Researcher: A site made mostly of beta strands poses a chemical problem: a binder must cover exposed aromatic rings while satisfying the polar groups between them. Here the target is a lactococcin 972 family bacteriocin from Bacillota, and the binder is an antibody Fv, numbered sequentially along each chain.

Target: MEVFEEDYTLPRLFSYDSGWKSFLGGKWRHGVGSVYVWSKYDHNNKTHKTTVQGAGGQFSYSGWTRAGSRAEASWEKASSGNRAWADVK

Starting design: VH: EVQLVQSGAEVKKPGSSVKVSCKASGGTFSQSYISWVRQAPGQGLEWMGGITVGLGTPNYAQKFQGRVTITADESTSTAYMELSSLRSEDTAVYYCARRETISPDYAKISWGQGTLVTVSS VL: NFMLTQPHSVSESPGKTVTISCTRSSGSIGDNFVYWYQQRPGSAPTTVIYRDSERASGVPDRFSGSIDSSSNSASLTISGLKTEDEADYYCQSVDDSAKEYVFGGGTKLTVL

In silico complex, binder last:
């Protein structure tokens, strides 16, 4: 199952951090820092993944990550249209 | 150490297609973004498109949309760029370039040696 | 869609300083990071500056990158010029709305 997080439109100077939140039985945190759009997804029970979209509309992908390990992705941030996803098998 | 080795030079007629290969060694191919950039004789660099290998998702420059197809084969660690409906102005050296998609250091770019494609009438 | 405009050529004597400009035609130069590539004759490009001002590994500290919002441009500055610095230099940025990488036209640097 793939879930799309809302487009977070920012000037390049702004930052955003979702904080850790429960998502599909795991813990998800994503944001936009000074350089990167980033995402971290932990799941103790299921194979899981995370993906981001940043500068130039390009994607970074964690791959399917085994339960108990952190899925991570990051890419250079865009001026707008930064996005993050998390999913489980 | 990431290395990219491209297929050899090609001579093509107008209206035909060319498919250039880019074989990666070192690093993790599935964690790559592969760009294709061309350079006509005496001209500058022109981005054509790229692919996020692990997702299989290509993206293309508008100028080449409809004529370019970019693919990747993880089993052989090889990316491909195919350009169709060739014209004389497509004569160029074609480069592949690789960035790592998971590392925060995306500035580290490896370049292939280039592939000369000549389109002659 | 925006363009990046560079001077066609620049030249300067060994030991001196040269600055290569890269002007963005629309939108703000600060909206996206600027990269600089060096290309010697017959060779593939190599990265010299990433993310506006960060030198790539192995690049001498006499190479520097900067952004000037007032002129809407990026600059590559090379101090203490050496003959080995003769090359073509390209700036590159990203157009997020078009989802395209954008290269400048390139600048030929001659060290006289």
């Amino acid at each position: 199952m793939e879930v799309f997080e809302e487009d977070y439109t920012l000037p390049r100077l702004f930052s955003y951090d979702s904080g850790w939140k429960s998502f599909l039985g795991g813990k998800w945190r994503h944001g936009v820092g000074s350089v990167y759009v980033w995402s971290k997804y932990d799941h103790n029970n299921k194979t899981h993944k995370t993906t981001v979209q940043g500068a130039g509309g390009q994607f970074s992908y964690s791959g399917w990550t085994r339960a108990g390990s952190r899925a991570e992705a990051s890419w250079e941030k865009a001026s707008s249209g930064n996005r993050a996803w998390a999913d489980v098998k | 150490e990431v290395q990219l080795v491209q297929s050899g030079a090609e001579v093509k007629k107008p209206g035909s297609s060319v498919k250039v290969s880019c074989k990666a060694s070192g690093g993790t191919f599935s964690q790559s973004y592969i760009s294709w950039v061309r350079q006509a004789p005496g001209q500058g660099l022109e981005w054509m498109g790229g692919i996020t290998v692990g997702l299989g998702t290509p993206n293309y420059a508008q100028k080449f949309q409809g004529r370019v197809t970019i693919t990747a084969d993880e089993s052989t660690s090889t990316a491909y760029m195919e350009l169709s409906s060739l014209r004389s102005e497509d004569t160029a050296v074609y480069y592949c370039a690789r960035r790592e998609t998971i590392s925060p250091d995306y500035a580290k770019i490896s370049w292939g040696q280039g592939t000369l494609v000549t389109v002659s009438s | 869609n925006f363009m990046l405009t560079q001077p066609h050529s620049v030249s300067e004597s060994p030991g001196k300083t040269v600055t290569i400009s890269c002007t963005r035609s629309s939108g703000s130069i600060g909206d996206n990071f600027v990269y600089w590539y060096q290309q010697r004759p017959g060779s593939a490009p190599t990265t010299v500056i990433y993310r506006d001002s960060e030198r790539a590994s192995g690049v001498p500290d006499r190479f520097s990158g900067s952004i000037d919002s007032s002129s809407n441009s990026a600059s590559l500055t090379i101090s203490g010029l050496k003959t080995e610095d003769e090359a073509d230099y390209y700036c590159q940025s990203v157009d997020d709305s078009a989802k395209e990488y954008v290269f400048g036209g390139g600048t030929k640097l001659t060290v006289l």

Modeller: Every structure and binding effect described here is computed, not measured. Initially, the heavy chain covers target Q58 to S62 and W75, while the light chain meets target R12, V35, A55 to Q58, E76, A78 and S79.

Researcher: What do heavy-chain P58T and I102P do?

Modeller: The variant is predicted to bind more tightly and becomes the incumbent. In CDR-H3, isoleucine rested against target S62. Proline keeps that contact, reaches E72 and A73, and forms backbone hydrogen bonds to S60 and S74, while heavy-chain T101 loses its bond to target S60. Proline may stiffen the loop in a shape suited to the strands, though the other edit, away from the target, could contribute.

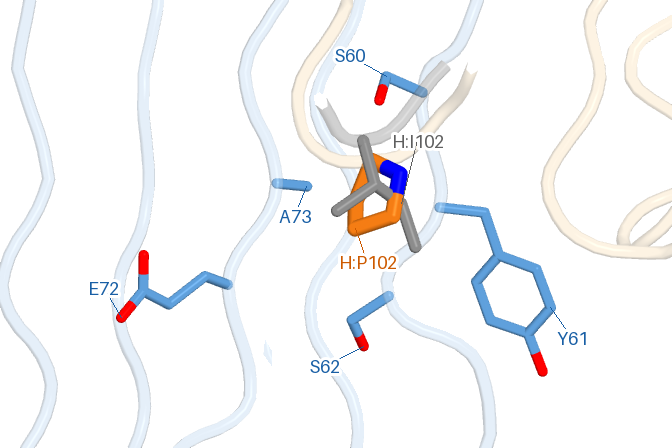
Heavy-chain I102P, with the old side chain gray, the new one orange, and target S60, Y61, S62, E72 and A73 blue. The close-ups each come from a single predicted structure, whose polar contacts are dashed; the discussion ignores those that don't recur across predictions.

Researcher: And heavy-chain T101S with light-chain D96V?

Modeller: That pair scores far below the incumbent. The threonine lay against target S60 and W75, and the CDR-L3 aspartate hydrogen-bonded to target G56 and S79. Valine's side chain cannot make those bonds, a plausible cost, but the variant cannot be placed reliably, so its contacts are unknown.

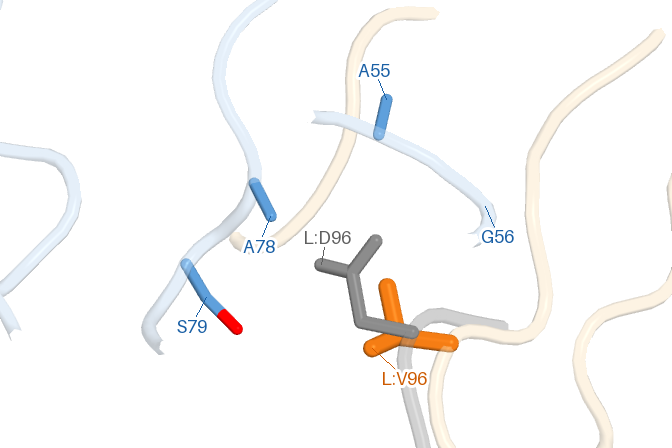
Light-chain D96V with target A55, G56, A78 and S79.

Researcher: What about heavy-chain N59T?

Modeller: Predicted binding is essentially unchanged, so the incumbent stays. This CDR-H2 asparagine only grazed target G56 to Q58. Threonine hydrogen-bonds to Q58, perhaps merely replacing a bond to water.

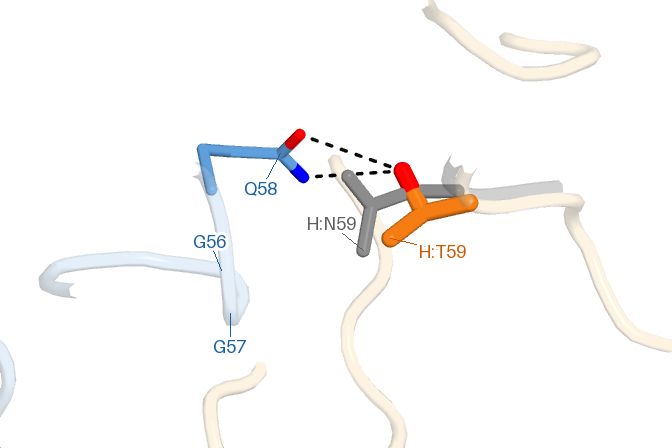
Heavy-chain N59T with target G56, G57 and Q58.

Researcher: Suppose heavy-chain N59Y comes with P102L.

Modeller: It scores level with the incumbent and is not kept. Tyrosine lies against target Q58 and F59 and bonds to the F59 backbone. Leucine loses proline's bonds to target S60 and S74, only brushing E72. A gain and a loss may cancel.

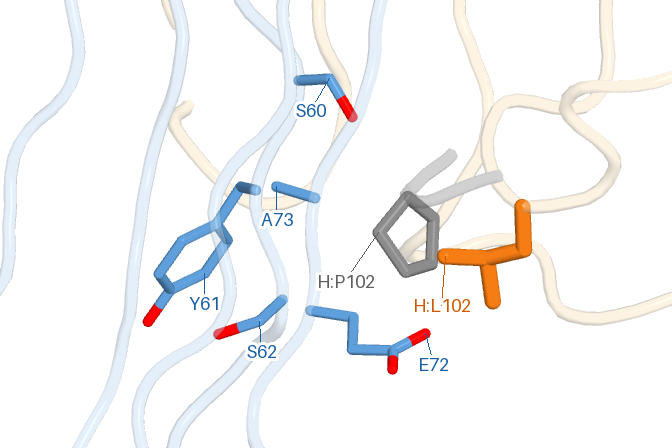
Heavy-chain P102L with target S60, S62, E72 and A73.

Researcher: How do heavy-chain Y33W and G54A fare with light-chain R51A?

Modeller: They underperform in silico. In CDR-H1, tryptophan repeats tyrosine's contacts with target Q58 and W75, and the CDR-H2 alanine meets target Y61 more fully than glycine did. Removing the CDR-L2 arginine sacrifices contact with target V35 and a hydrogen bond to Y36, which may outweigh that gain.

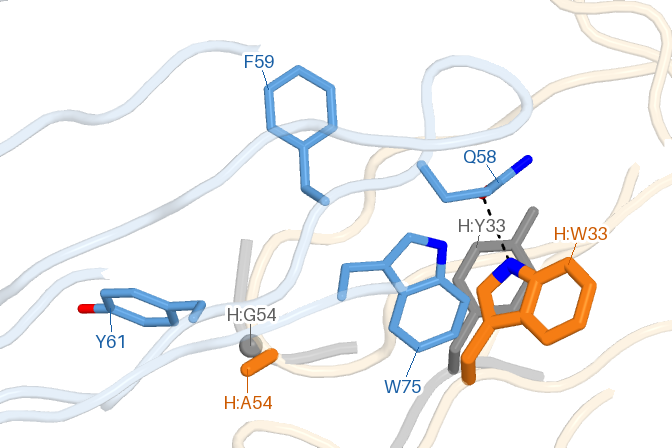
Heavy-chain Y33W and G54A with target Q58, F59, Y61 and W75.

Researcher: And heavy-chain Y33N alone?

Modeller: The predicted effect is positive, making this the incumbent. Tyrosine touched target W75 and bonded to Q58, whereas asparagine bonds to the F59 backbone. A short amide seems better suited to that strand's polar groups. Elsewhere, light-chain R51 gains a salt bridge to target E76, and light-chain K99 loses contact with target G56.

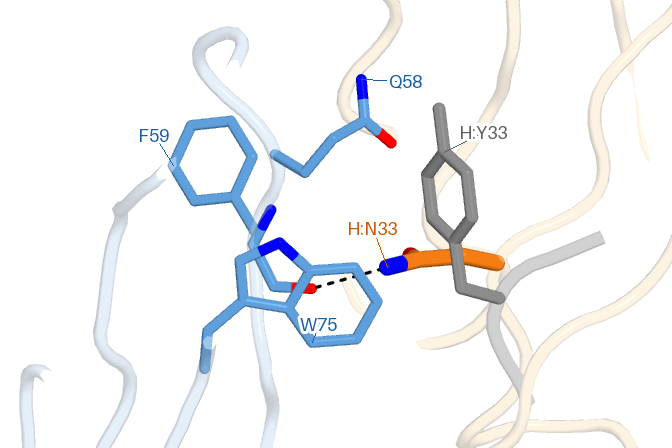
Heavy-chain Y33N with target Q58, F59 and W75.

Researcher: What happens with heavy-chain T57I plus light-chain Y35H and D52N?

Modeller: This variant scores above the incumbent and replaces it. Isoleucine, like threonine, sits against target F59, and its greater hydrophobicity may suit the ring. Histidine gives up tyrosine's hydrogen bond to target E76, and light-chain position 52 has no lasting contact either way. The salt bridge to E76 also goes, as do heavy-chain bonds to target Y61 and S62, so the contacts do not readily explain the gain.

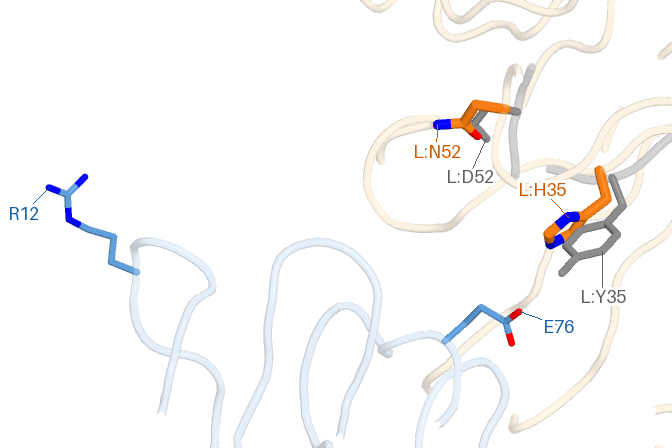
Light-chain Y35H and D52N with target R12 and E76.

Researcher: Consider heavy-chain P102S and P104H with light-chain V94W.

Modeller: They are predicted to bind much more weakly. Serine loses proline's backbone bonds to target S60 and S74, and histidine trades contact with target Y36 and W75 for a bond to S74. Tryptophan extends valine's coverage to target G57, but light-chain D96 lets go of target G56 and A78. A looser CDR-H3 or a crowded CDR-L3 could be responsible.

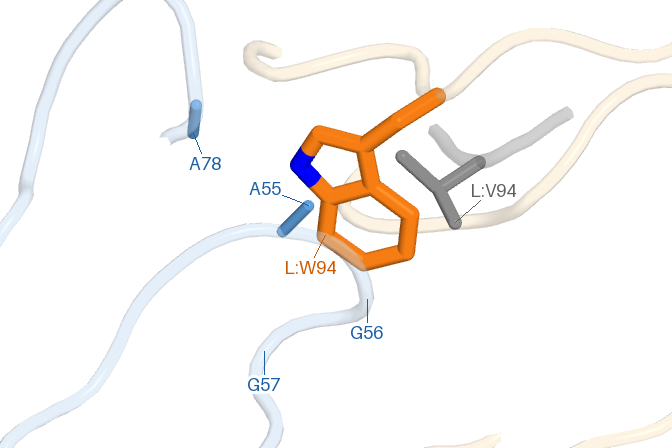
Light-chain V94W with target A55, G56, G57 and A78.

Researcher: What about heavy-chain T52Y and E100M?

Modeller: The predicted effect is neutral, and the incumbent stays. Tyrosine adds target Q58 to threonine's contact with F59, while methionine, like glutamate, only skims target W75. Hydrogen bonds rearrange around target Y61 and S62, and heavy-chain N33 leaves target W75, apparently for no net benefit.

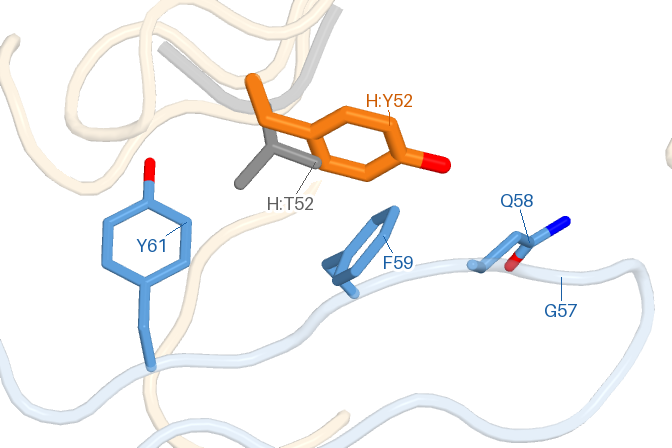
Heavy-chain T52Y with target G57, Q58, F59 and Y61.

Researcher: And heavy-chain E100F, T101F and P102Y together?

Modeller: They underperform by a large margin in silico. Phenylalanine at heavy-chain 101 keeps threonine's contacts with target S60 and W75, but the flanking rings find no stable partner. Proline's backbone bonds disappear, suggesting that this bulky stretch fits the strands poorly.

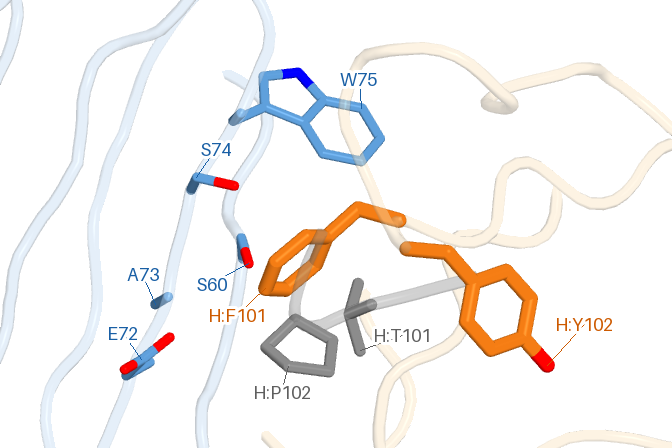
Heavy-chain T101F and P102Y with target S60, S74 and W75, the old binder overlaid on the new pose.

Researcher: How about light-chain N32Y, D95S and K99S?

Modeller: The predicted effect is strongly negative. Where asparagine hardly reached target S79, tyrosine bonds to it and covers A55 and A78. Light-chain position 95 stays marginal. Losing lysine loosens contact with target G56 and G57 but removes a positive charge near target R83. These mostly attractive-looking changes do not explain the result.

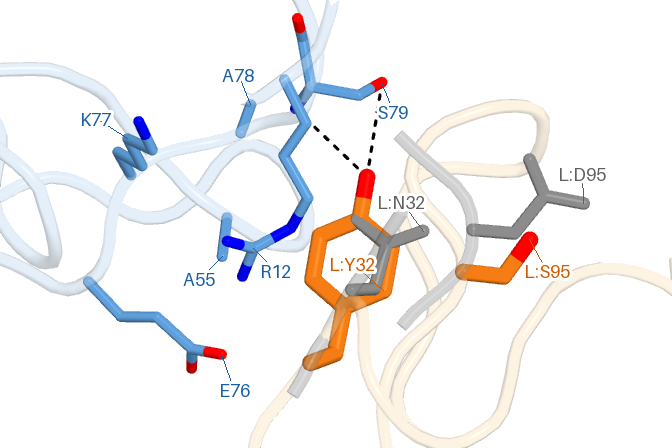
Light-chain N32Y and D95S with target A55, A78 and S79.

Researcher: Take heavy-chain I57F with light-chain D96S and Y101F.

Modeller: That variant scores below the incumbent. The phenylalanines preserve their predecessors' contacts with target F59 and Q58, respectively. Serine still touches target A78 but lacks aspartate's hydrogen bonds to G56 and S79, a likely cost. Heavy-chain N33 and R99 also lose contact with target W75.

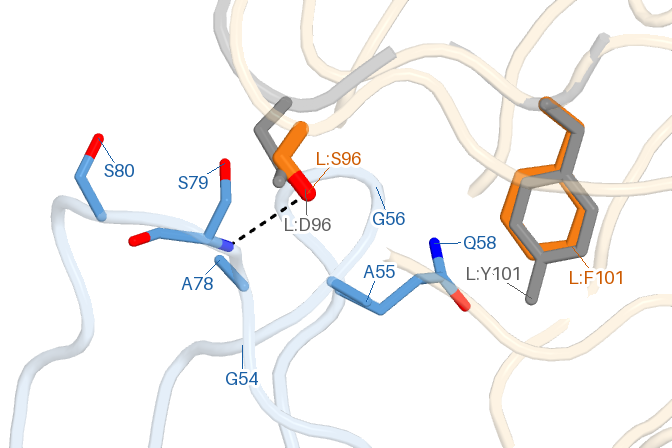
Light-chain D96S and Y101F with target G56, Q58, A78 and S79.

Researcher: What do heavy-chain V53P and light-chain D31S do?

Modeller: The pair is predicted to bind more weakly. Serine retains little of aspartate's contact with target S79. Neither valine nor proline engages the target, but proline may reshape CDR-H2, since heavy-chain T52 and N33 lose their respective packing and hydrogen bond with target F59.

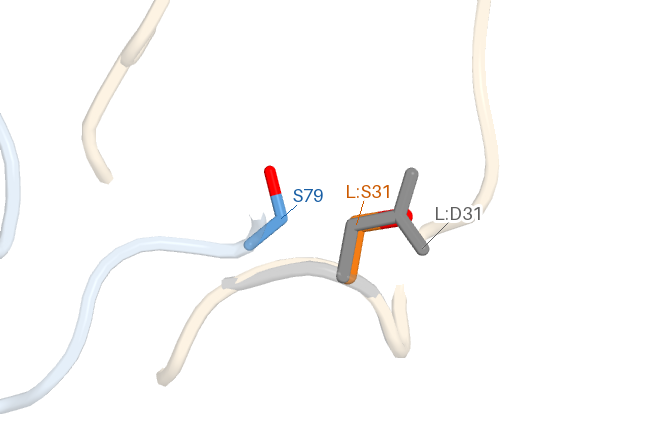
Light-chain D31S with target S79.

Researcher: And heavy-chain S103D and P104L with light-chain K99F?

Modeller: They underperform in silico. Aspartate loses serine's faint contacts, leucine keeps proline's contacts with target Y36 and W75 while adding a backbone bond to Y36, and phenylalanine replaces lysine against target G56 and G57. However, heavy-chain P102 loses its bonds to target S60 and S74, so its placement may depend on its neighbors.

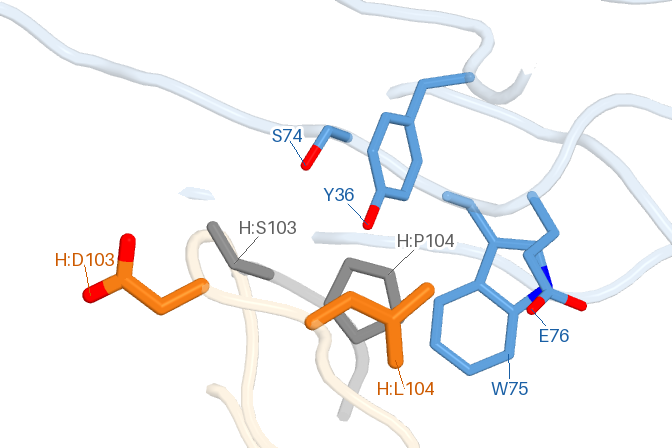
Heavy-chain P104L and S103D with target Y36, S74, W75 and E76.

Researcher: What about heavy-chain T101Q alone?

Modeller: Its predicted effect is negative. Threonine nestled against target S60 and W75, whereas glutamine bonds to S60 and the E72 and S74 backbones and touches A73. Heavy-chain P102 loses its hold on target S60 and A73, so the longer side chain seems to compete with its neighbor.

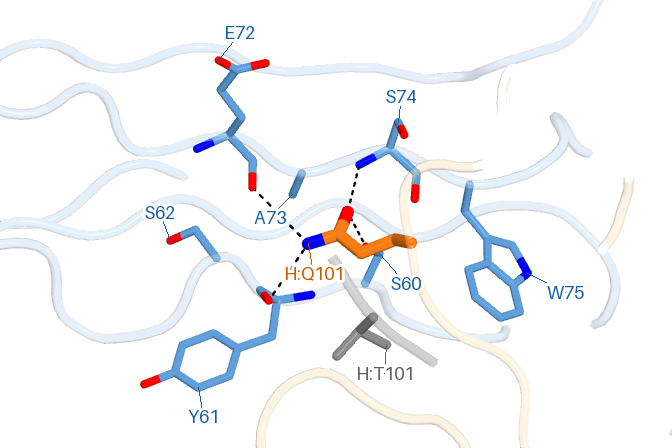
Heavy-chain T101Q with target S60, E72, A73, S74 and W75.

Researcher: And heavy-chain Y106W?

Modeller: It scores below the incumbent. This CDR-H3 tyrosine leaned on target E76, and tryptophan spreads to Y36, S74 and W75 too. The larger ring may displace other partners, as heavy-chain P104 leaves target Y36 and heavy-chain N33 loses its bond to target F59.

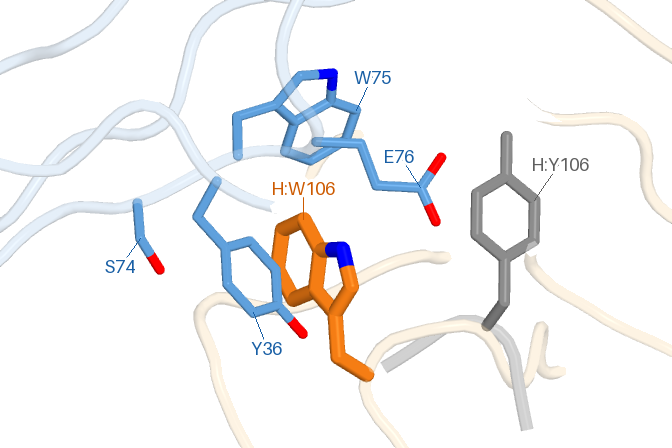
Heavy-chain Y106W with target Y36, S74, W75 and E76, the old binder overlaid on the new pose.

Researcher: How does heavy-chain P102H fare with light-chain Y101Q?

Modeller: This variant is predicted to bind more weakly. Histidine loses proline's contacts with target S60, A73 and S74, and glutamine loses tyrosine's contact with target Q58. Heavy-chain P104 also leaves target W75. Either edit could account for the decline.

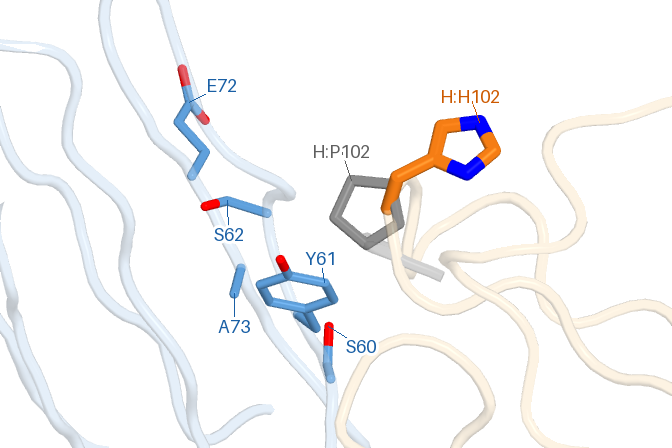
Heavy-chain P102H with target S60, S62, E72 and A73.

Researcher: Which design is best overall?

Modeller: The incumbent carrying heavy-chain Y33N, T57I, P58T and I102P with light-chain Y35H and D52N. It scores far above the start, and its interface is confidently predicted.

Final design: VH: EVQLVQSGAEVKKPGSSVKVSCKASGGTFSQSNISWVRQAPGQGLEWMGGITVGLGITNYAQKFQGRVTITADESTSTAYMELSSLRSEDTAVYYCARRETPSPDYAKISWGQGTLVTVSS VL: NFMLTQPHSVSESPGKTVTISCTRSSGSIGDNFVHWYQQRPGSAPTTVIYRNSERASGVPDRFSGSIDSSSNSASLTISGLKTEDEADYYCQSVDDSAKEYVFGGGTKLTVL

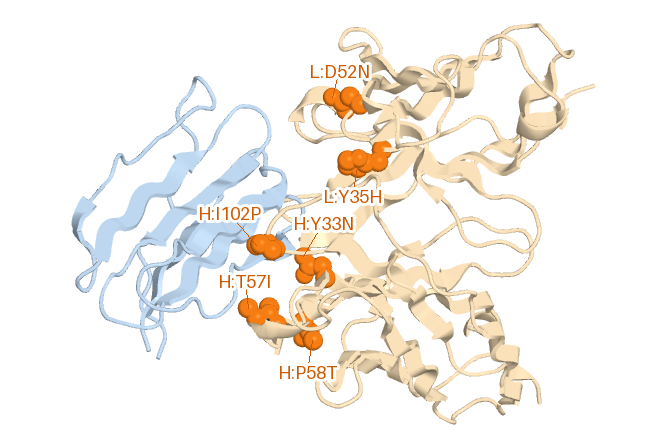
The final complex, with the target pale blue, the binder pale orange and side chains that differ from the start as orange spheres.

Researcher: So what does this target want from a binder?

Modeller: The predictions favor a compact CDR-H3 lying along the strands. Heavy-chain P102 makes backbone bonds to target S60 and S74, heavy-chain T101 meets target S60 and W75, and heavy-chain P104 covers target Y36 and W75. Every variant replacing heavy-chain P102 scores lower except leucine paired with heavy-chain N59Y, though none isolates that position.

They also favor a short amide at heavy-chain 33 for the target F59 backbone, with heavy-chain L55 and I57 providing hydrophobic cover for that residue. Light-chain D96 appears valuable for hydrogen-bonding to target G56 and S79, supported by light-chain R51 at target V35 and Y36 and the ring of light-chain Y101 at target Q58.

They discourage stripping those polar contacts, crowding CDR-H3 with aromatics, or enlarging heavy-chain 101 or 106. On this site, a new contact often appears to cost an existing one.